A nanobody against an MmcQ/YjbR family protein

The target is an MmcQ/YjbR family DNA-binding protein from Pseudomonadota. Its site consists mainly of strands and loops that mix hydrophobic and charged side chains.

Target sequence: MTPKQIDAFCGKLPAATRTVQWEGVIVFKVGGKMFCLIAPEEHSVGRISFKSAPEHYDALSRSPGFRPAPYLARAKWVSVDDPKALSDREMKAYIKRAHAVIAAALPKKKQAELGL

Starting nanobody: QVQLVESGGGLVQPGGSLRLSCAASGFPSSGKNILAMGWFRQAPGQGLEAVAAILFHLDRTYYADSVKGRFTISRDNSKNTLYLQMNSLRAEDTAVYYCAADEDDIDVVGLDWDYWGQGTLVTVSS

The predicted pose of the binder on its target:
């Protein structure tokens, strides 16, 4: 998936919000918590970063085309160096899981308010 | 425990320059990542405003429109020290300047950063 396709996909996820900050960083949140970041075009590598599920992080962060996200590794985020390393279906599955992990960690009242 | 200590404030004439420093300490060796650091200010009778910030994750900067071209944010790569070079100062830049750091979010406009300094006063007056 391209950064543009990932942008469109994240925007369709339940209660997802999109802002542009830091002069071009697209920030996707659910319930005020980040799940995916898209760096601007001048970043040729690692443009896509997303929250990894706890069970996926160790394997995914070591996989070819992926690495621990700079300054976000302790929060179990990964950066995508080669978006062609996965099929579109696999990439969507990881991003859907990122959204689900962040949403599930929200207070239950906030989950209900957002229809999660 | 993270501590932020600002220095470099003072009285300066319009058109003058100051350099603010923020010494950060108390970062756990393995327990916390600081994702961003920045400078905020509060003028008398005004709300708190973001001035300049660095996002470490992508090495990106933010500047308020009112300071673009006059202020430069930087850090020492070998130290937990943040700087704000303030040039061409105006009376409107008079404020208490706060250093802040955040662990988990990259919202500059949000004022819920995790750690705050006590502030340093900058007065621009003829």
């Amino acid at each position: 998936m391209t950064p543009k396709q990932i942008d469109a996909f994240c925007g369709k996820l339940p209660a997802a919000t999109r802002t542009v900050q830091w002069e071009g960083v697209i920030v996707f949140k659910v319930g005020g918590k980040m799940f995916c970041l898209i760096a601007p075009e001048e970043h040729s590598v690692g443009r896509i970063s997303f929250k990894s599920a706890p069970e996926h992080y160790d394997a995914l962060s070591r996989s070819p085309g992926f690495r621990p996200a700079p300054y976000l590794a302790r929060a179990k985020w990964v950066s995508v160096d080669d978006p062609k390393a996965l099929s579109d279906r696999e990439m969507k599955a990881y991003i859907k899981r990122a959204h689900a992990v962040i949403a599930a960690a929200l207070p239950k009242k906030k989950q209900a308010e957002l229809g999660l | 425990q993270v501590q932020l200590v600002e220095s470099g404030g003072g009285l300066v004439q319009p058109g003058g320059s100051l350099r603010l420093s923020c010494a950060a300490s108390g970062f756990p060796s393995s327990g916390k990542n600081i994702l961003a650091m920045g400078w905020f200010r509060q003028a008398p009778g005004q709300g708190l405003e973001a001035v300049a910030a660095i996002l470490f994750h992508l090495d990106r900067t933010y500047y308020a429109d009112s300071v673009k071209g006059r202020f430069t944010i930087s850090r020492d790569n070998s130290k937990n020290t943040l700087y704000l070079q303030m040039n061409s100062l105006r009376a409107e830049d008079t404020a208490v300047y706060y250093c802040a750091a955040d662990e988990d979010d990259i919202d500059v406009v949000g004022l819920d950063w995790d750690y705050w300094g006590q502030g340093t006063l900058v007065t621009v007056s003829s």

The structures and binding outcomes described here are all computational predictions, not measurements. Both chains are numbered sequentially, without an antibody scheme, and residues are the binder's unless assigned to the target. Each step mutates the parent sequence, the best design so far, and is compared with it.

1. If N33W+L55W+D105S is introduced, the nanobody is predicted to be a looser partner. In the parent sequence, N33 rests against target R74, L55 meets target W22, and D105 forms a salt bridge with target K29. The variant cannot be placed reliably, so crowding by the tryptophans and loss of the charge pair are only possible causes.

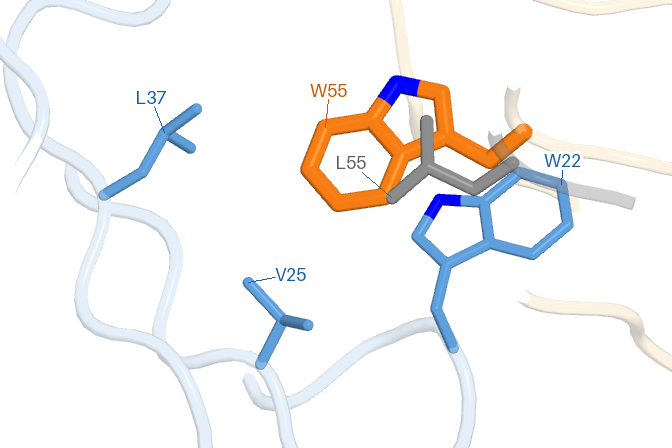
L55W beside target W22, V25 and L37, with the old side chain gray, the new one orange and target residues blue. Throughout, dashed lines are the polar contacts of just the one model drawn; a bond that most other predictions lack is treated as absent in the text.

2. Consider F56Y+R60T+D105S, which hurts predicted binding. F56 originally lies against target Y71, while R60 hydrogen-bonds to the backbone of target W22 and E23 and pairs with target E42. No dependable pose emerges, but neither threonine nor serine can preserve a salt bridge.

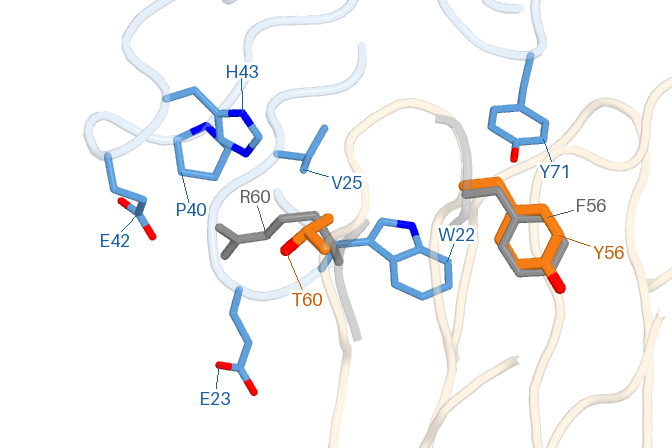
R60T and F56Y with target W22, E23, E42 and Y71.

3. For S29D+L55F+T61Y, the computed call is about the same. F55 keeps target W22 and adds target V25, while D29 and Y61 only graze the site. Contacts elsewhere are both gained and lost, perhaps cancelling out, and the parent sequence stays.

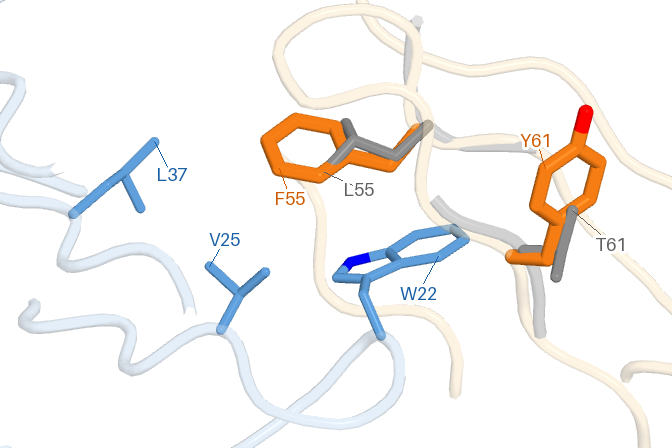
L55F and T61Y with target W22, V25 and L37.

4. With S30Q+A36M+V108N, the modelled hold loosens greatly. A36 and V108 both touch target W22 in the parent sequence, and the S30 backbone bonds to target R74. The new pose is uncertain, though a long methionine or a polar asparagine may fit poorly against the indole ring.

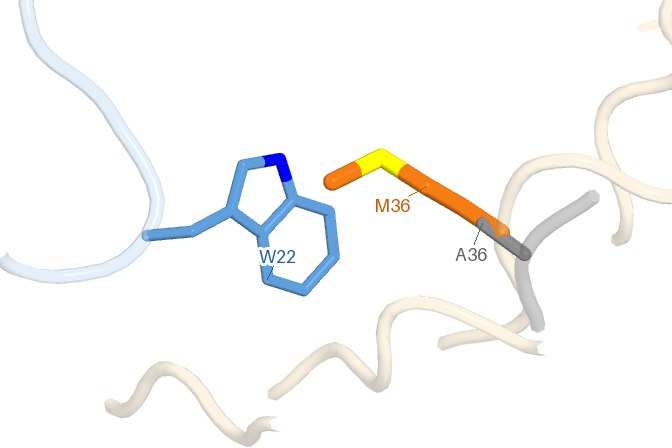
A36M near target W22, with the variant laid onto the parent's pose.

5. As for R60M+D104T+G110N, the variant is predicted to bind more tightly and becomes the parent sequence. M60 gives up arginine's hydrogen bonds and salt bridge, and lies against target V25, P40 and H43. A flexible, nonpolar chain plausibly suits that patch. T104, like the aspartate, only brushes target M34, and position 110 still has no stable contact, though either may contribute indirectly.

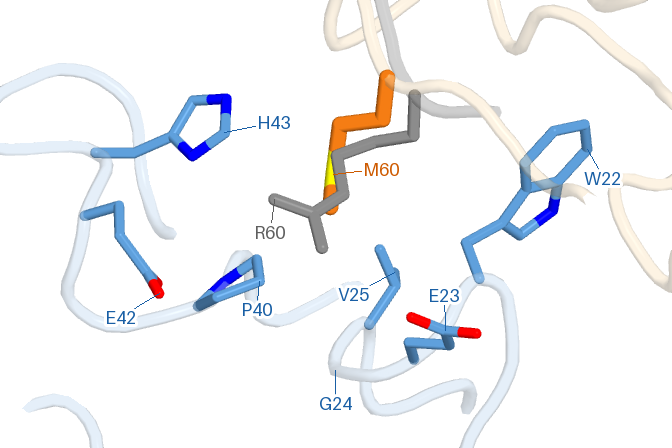
R60M among target W22, V25, P40, E42 and H43.

6. The predicted affinity conferred by A36I+I54L+F56Y far exceeds that of the parent sequence, and all three mutations are carried forward. I36 offers target W22 more hydrocarbon than alanine does, L54 stays marginal, and Y56 keeps an aromatic ring against target Y71. M60 and I106 also settle against target W22, and R75 hydrogen-bonds to target Y71. Better enclosure of the tryptophan is a likely explanation, although no mutation is tested alone.

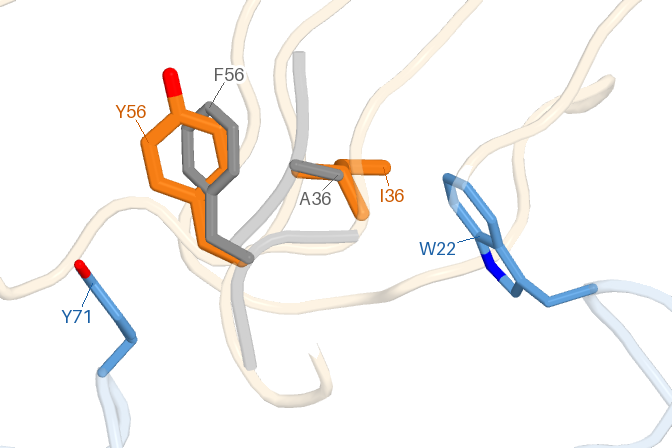
A36I and F56Y with target W22 and Y71.

7. If K32W+L35F+D105I is built in, a looser partner is expected. W32 makes fuller contact with target Y71, and F35 adds target M34 and L37 to its contact with target L72. However, I105 loses the salt bridge to target K29, and K68 loses its bridge to target E23. The added packing apparently fails to compensate.

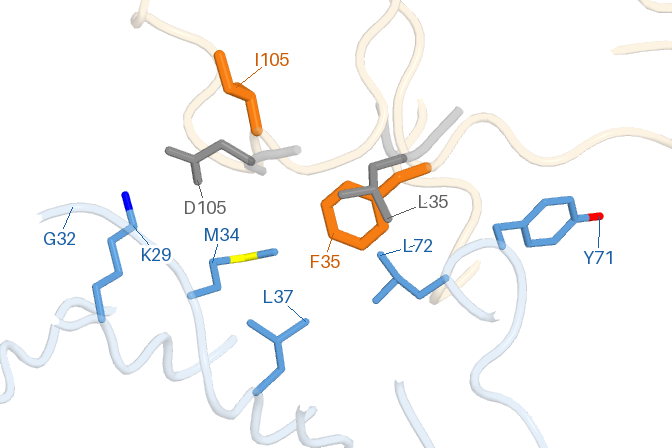
L35F and D105I with target K29, M34, L37 and L72.

8. Take L54I+T61I+I106Y, which severely hurts modelled binding. Positions 54 and 61 remain peripheral. Y106 keeps isoleucine's contacts with target W22, V27, M34 and L37 and adds target V25, but loses the backbone hydrogen bond to target W22. The larger ring may displace the CDR3 main chain.

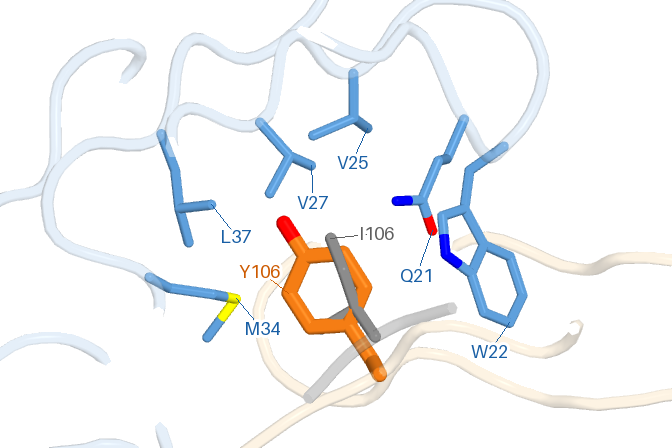
I106Y among target W22, V25, V27, M34 and L37.

9. For K32V+H57L+Y62L, the computed call is far worse. H57 hydrogen-bonds to target S49 and the backbone of target P70, and leucine replaces these bonds with packing alone. L62 still meets target W22, but L55 and M60 no longer do, while position 32 stays marginal. Both the lost bonds and the disturbed packing could matter.

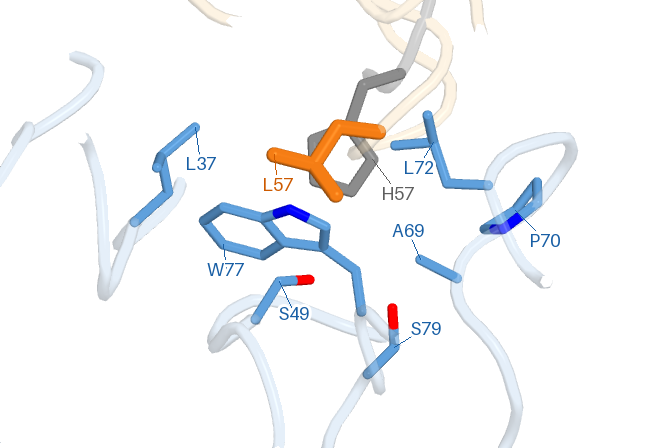
H57L with target L37, S49, P70, L72 and W77.

10. With H57Y+Y62I+D105L, the predicted hold loosens sharply. The mutations replace the hydrogen-bonding histidine, an aromatic neighbour of target W22 and the acidic partner of target K29. Without a trustworthy pose, the new contacts are unknown.

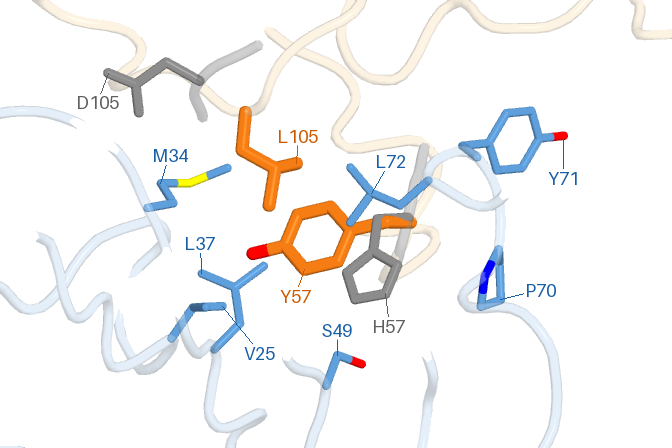
H57Y and D105L laid onto the parent's pose, with target M34, S49, P70 and L72.

11. As for P28A+G31E+D105E, the variant is expected to bind much more loosely. Proline's contact with target R74 dwindles with alanine, and E31 only skims that arginine. E105 retains the bridge to target K29, while K68 parts from target E23. These modest changes do not fully explain so large a drop.

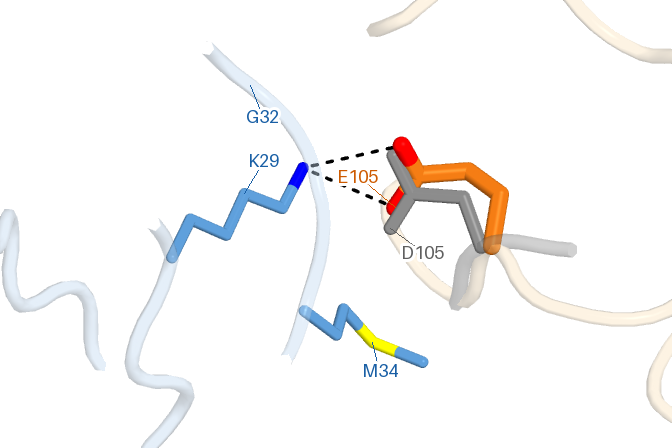
D105E beside target K29, G32 and M34.

12. The computed affinity conferred by N33D+L35Y+Y56D falls far below that of the parent sequence. Yet D33 gains a salt bridge to target R74, Y35 adds target M34 and Y71, and D56 still touches target Y71. The contacts leave the result unexplained, though stripping water from the new carboxylates may be costly.

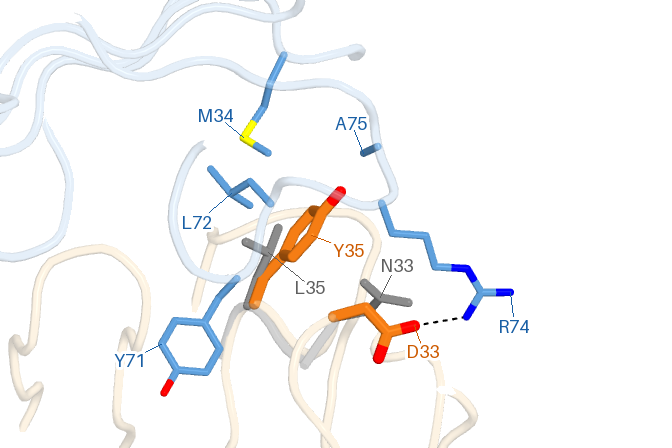
L35Y and N33D with target M34, Y71, L72 and R74.

13. If N33D+M60R+I106S is introduced, the nanobody is predicted to be a far looser partner. D33 pairs with target R74, and R60 regains its bridge to target E42. S106 keeps the backbone hydrogen bond but forfeits packing against target W22, V27, M34 and L37. New charge pairs seem a poor substitute for that hydrophobic contact.

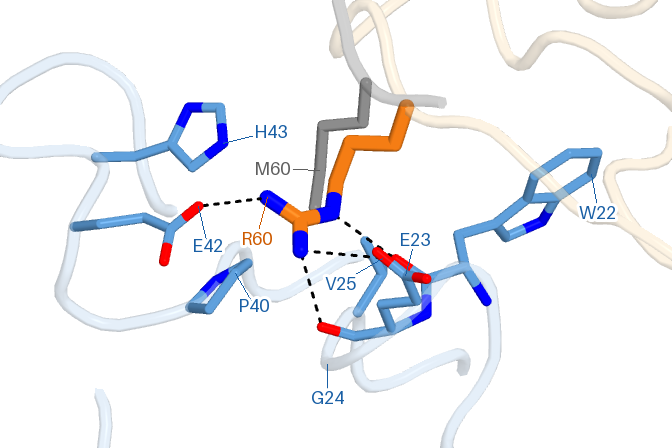
M60R with target W22, E23, P40, E42 and H43.

14. Consider I36F+T61L+D107S, which greatly hurts predicted binding. F36 still meets target W22, and positions 61 and 107 make only glancing contacts before and after. No lost interaction accounts for the result, although a rigid phenyl ring may fit the space less well than isoleucine.

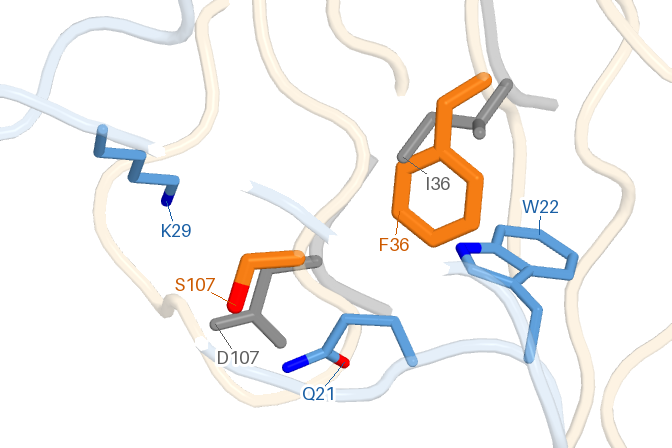
D107S and I36F with target Q21, W22 and K29.

15. For N33S+I34R+L35F, the modelled call is far worse. In the parent sequence, N33 and L35 lean on target R74 and L72, respectively, while I34 scarcely reaches target Y71. The variant has no reliable pose; a charge at position 34 might unsettle CDR1.

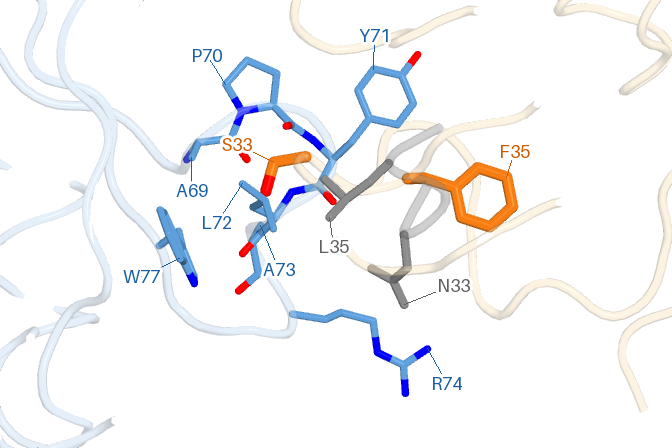
L35F and N33S laid onto the parent's pose, near target Y71, L72 and R74.

16. With K32F+T61M+Y62F, the predicted hold is essentially unchanged, and the parent sequence is kept. F32 engages target Y71 more fully than lysine does, and M61 stays peripheral. F62 preserves the contact with target W22, suggesting that the tyrosine hydroxyl is dispensable.

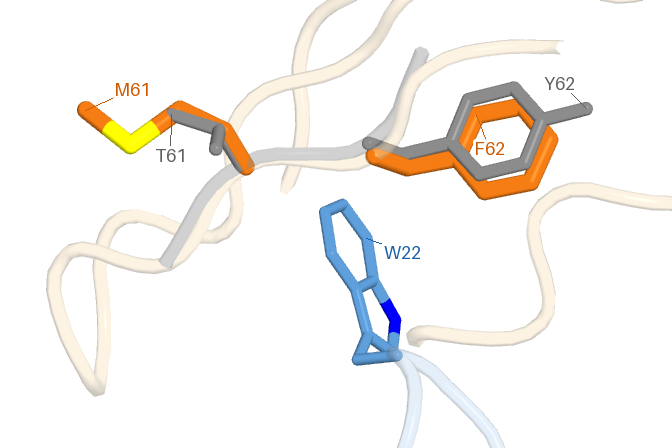
Y62F and T61M beside target W22.

17. As for N33E+A53R+D105E, the variant is predicted to bind more loosely. E33 gains hydrogen bonds to the backbone of target L72, A73 and R74, and E105 keeps its salt bridge. R53 takes alanine's place against target W22, while I106 loses its packing there. Arginine may therefore intrude on the hydrophobic cluster.

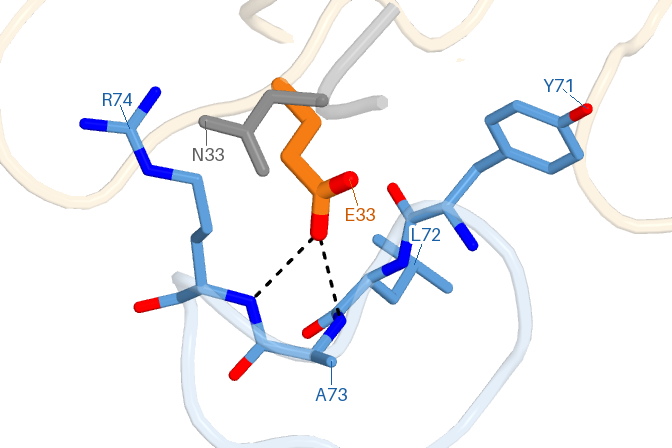
N33E with target Y71, L72, A73 and R74.

The best design overall comes from step 6. It carries A36I+I54L+F56Y+R60M+D104T+G110N and is predicted, with a confidently modelled interface, to bind far better than the starting nanobody.

Final sequence: QVQLVESGGGLVQPGGSLRLSCAASGFPSSGKNILIMGWFRQAPGQGLEAVAALLYHLDMTYYADSVKGRFTISRDNSKNTLYLQMNSLRAEDTAVYYCAADETDIDVVNLDWDYWGQGTLVTVSS

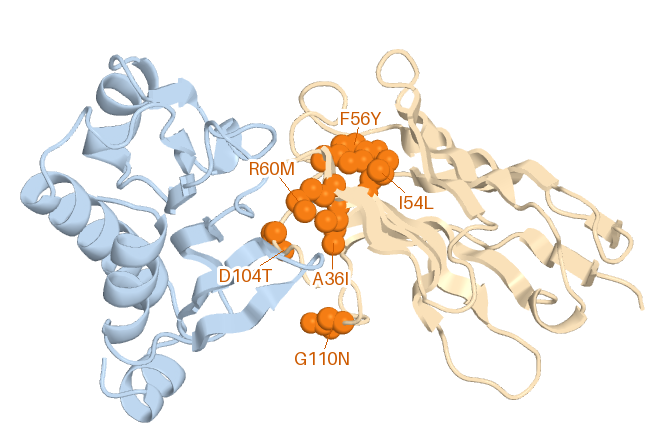
The final complex, with the target pale blue, the binder pale orange and side chains that differ from the start as orange spheres.

The predictions favor a close-fitting, largely nonpolar enclosure of target W22, built from I36, A53, L55, M60, I106, V108 and an aromatic ring at position 62. I106 also covers target V27, M34 and L37 while keeping its backbone hydrogen bond, and M60 extends to target V25, P40 and H43. Nearby, they favor Y56 against target Y71 and L35 against target L72.

The favored polar anchors are H57, bonded to target S49 and the backbone of target P70, and D105, paired with target K29. Because mutations come in groups, each preference is an inference. The predictions argue against replacing those anchors, against a much larger or smaller residue at 106, and against methionine or phenylalanine at 36 or arginine at 53. Extra contacts with target Y71 or R74 do not by themselves signal tighter predicted binding.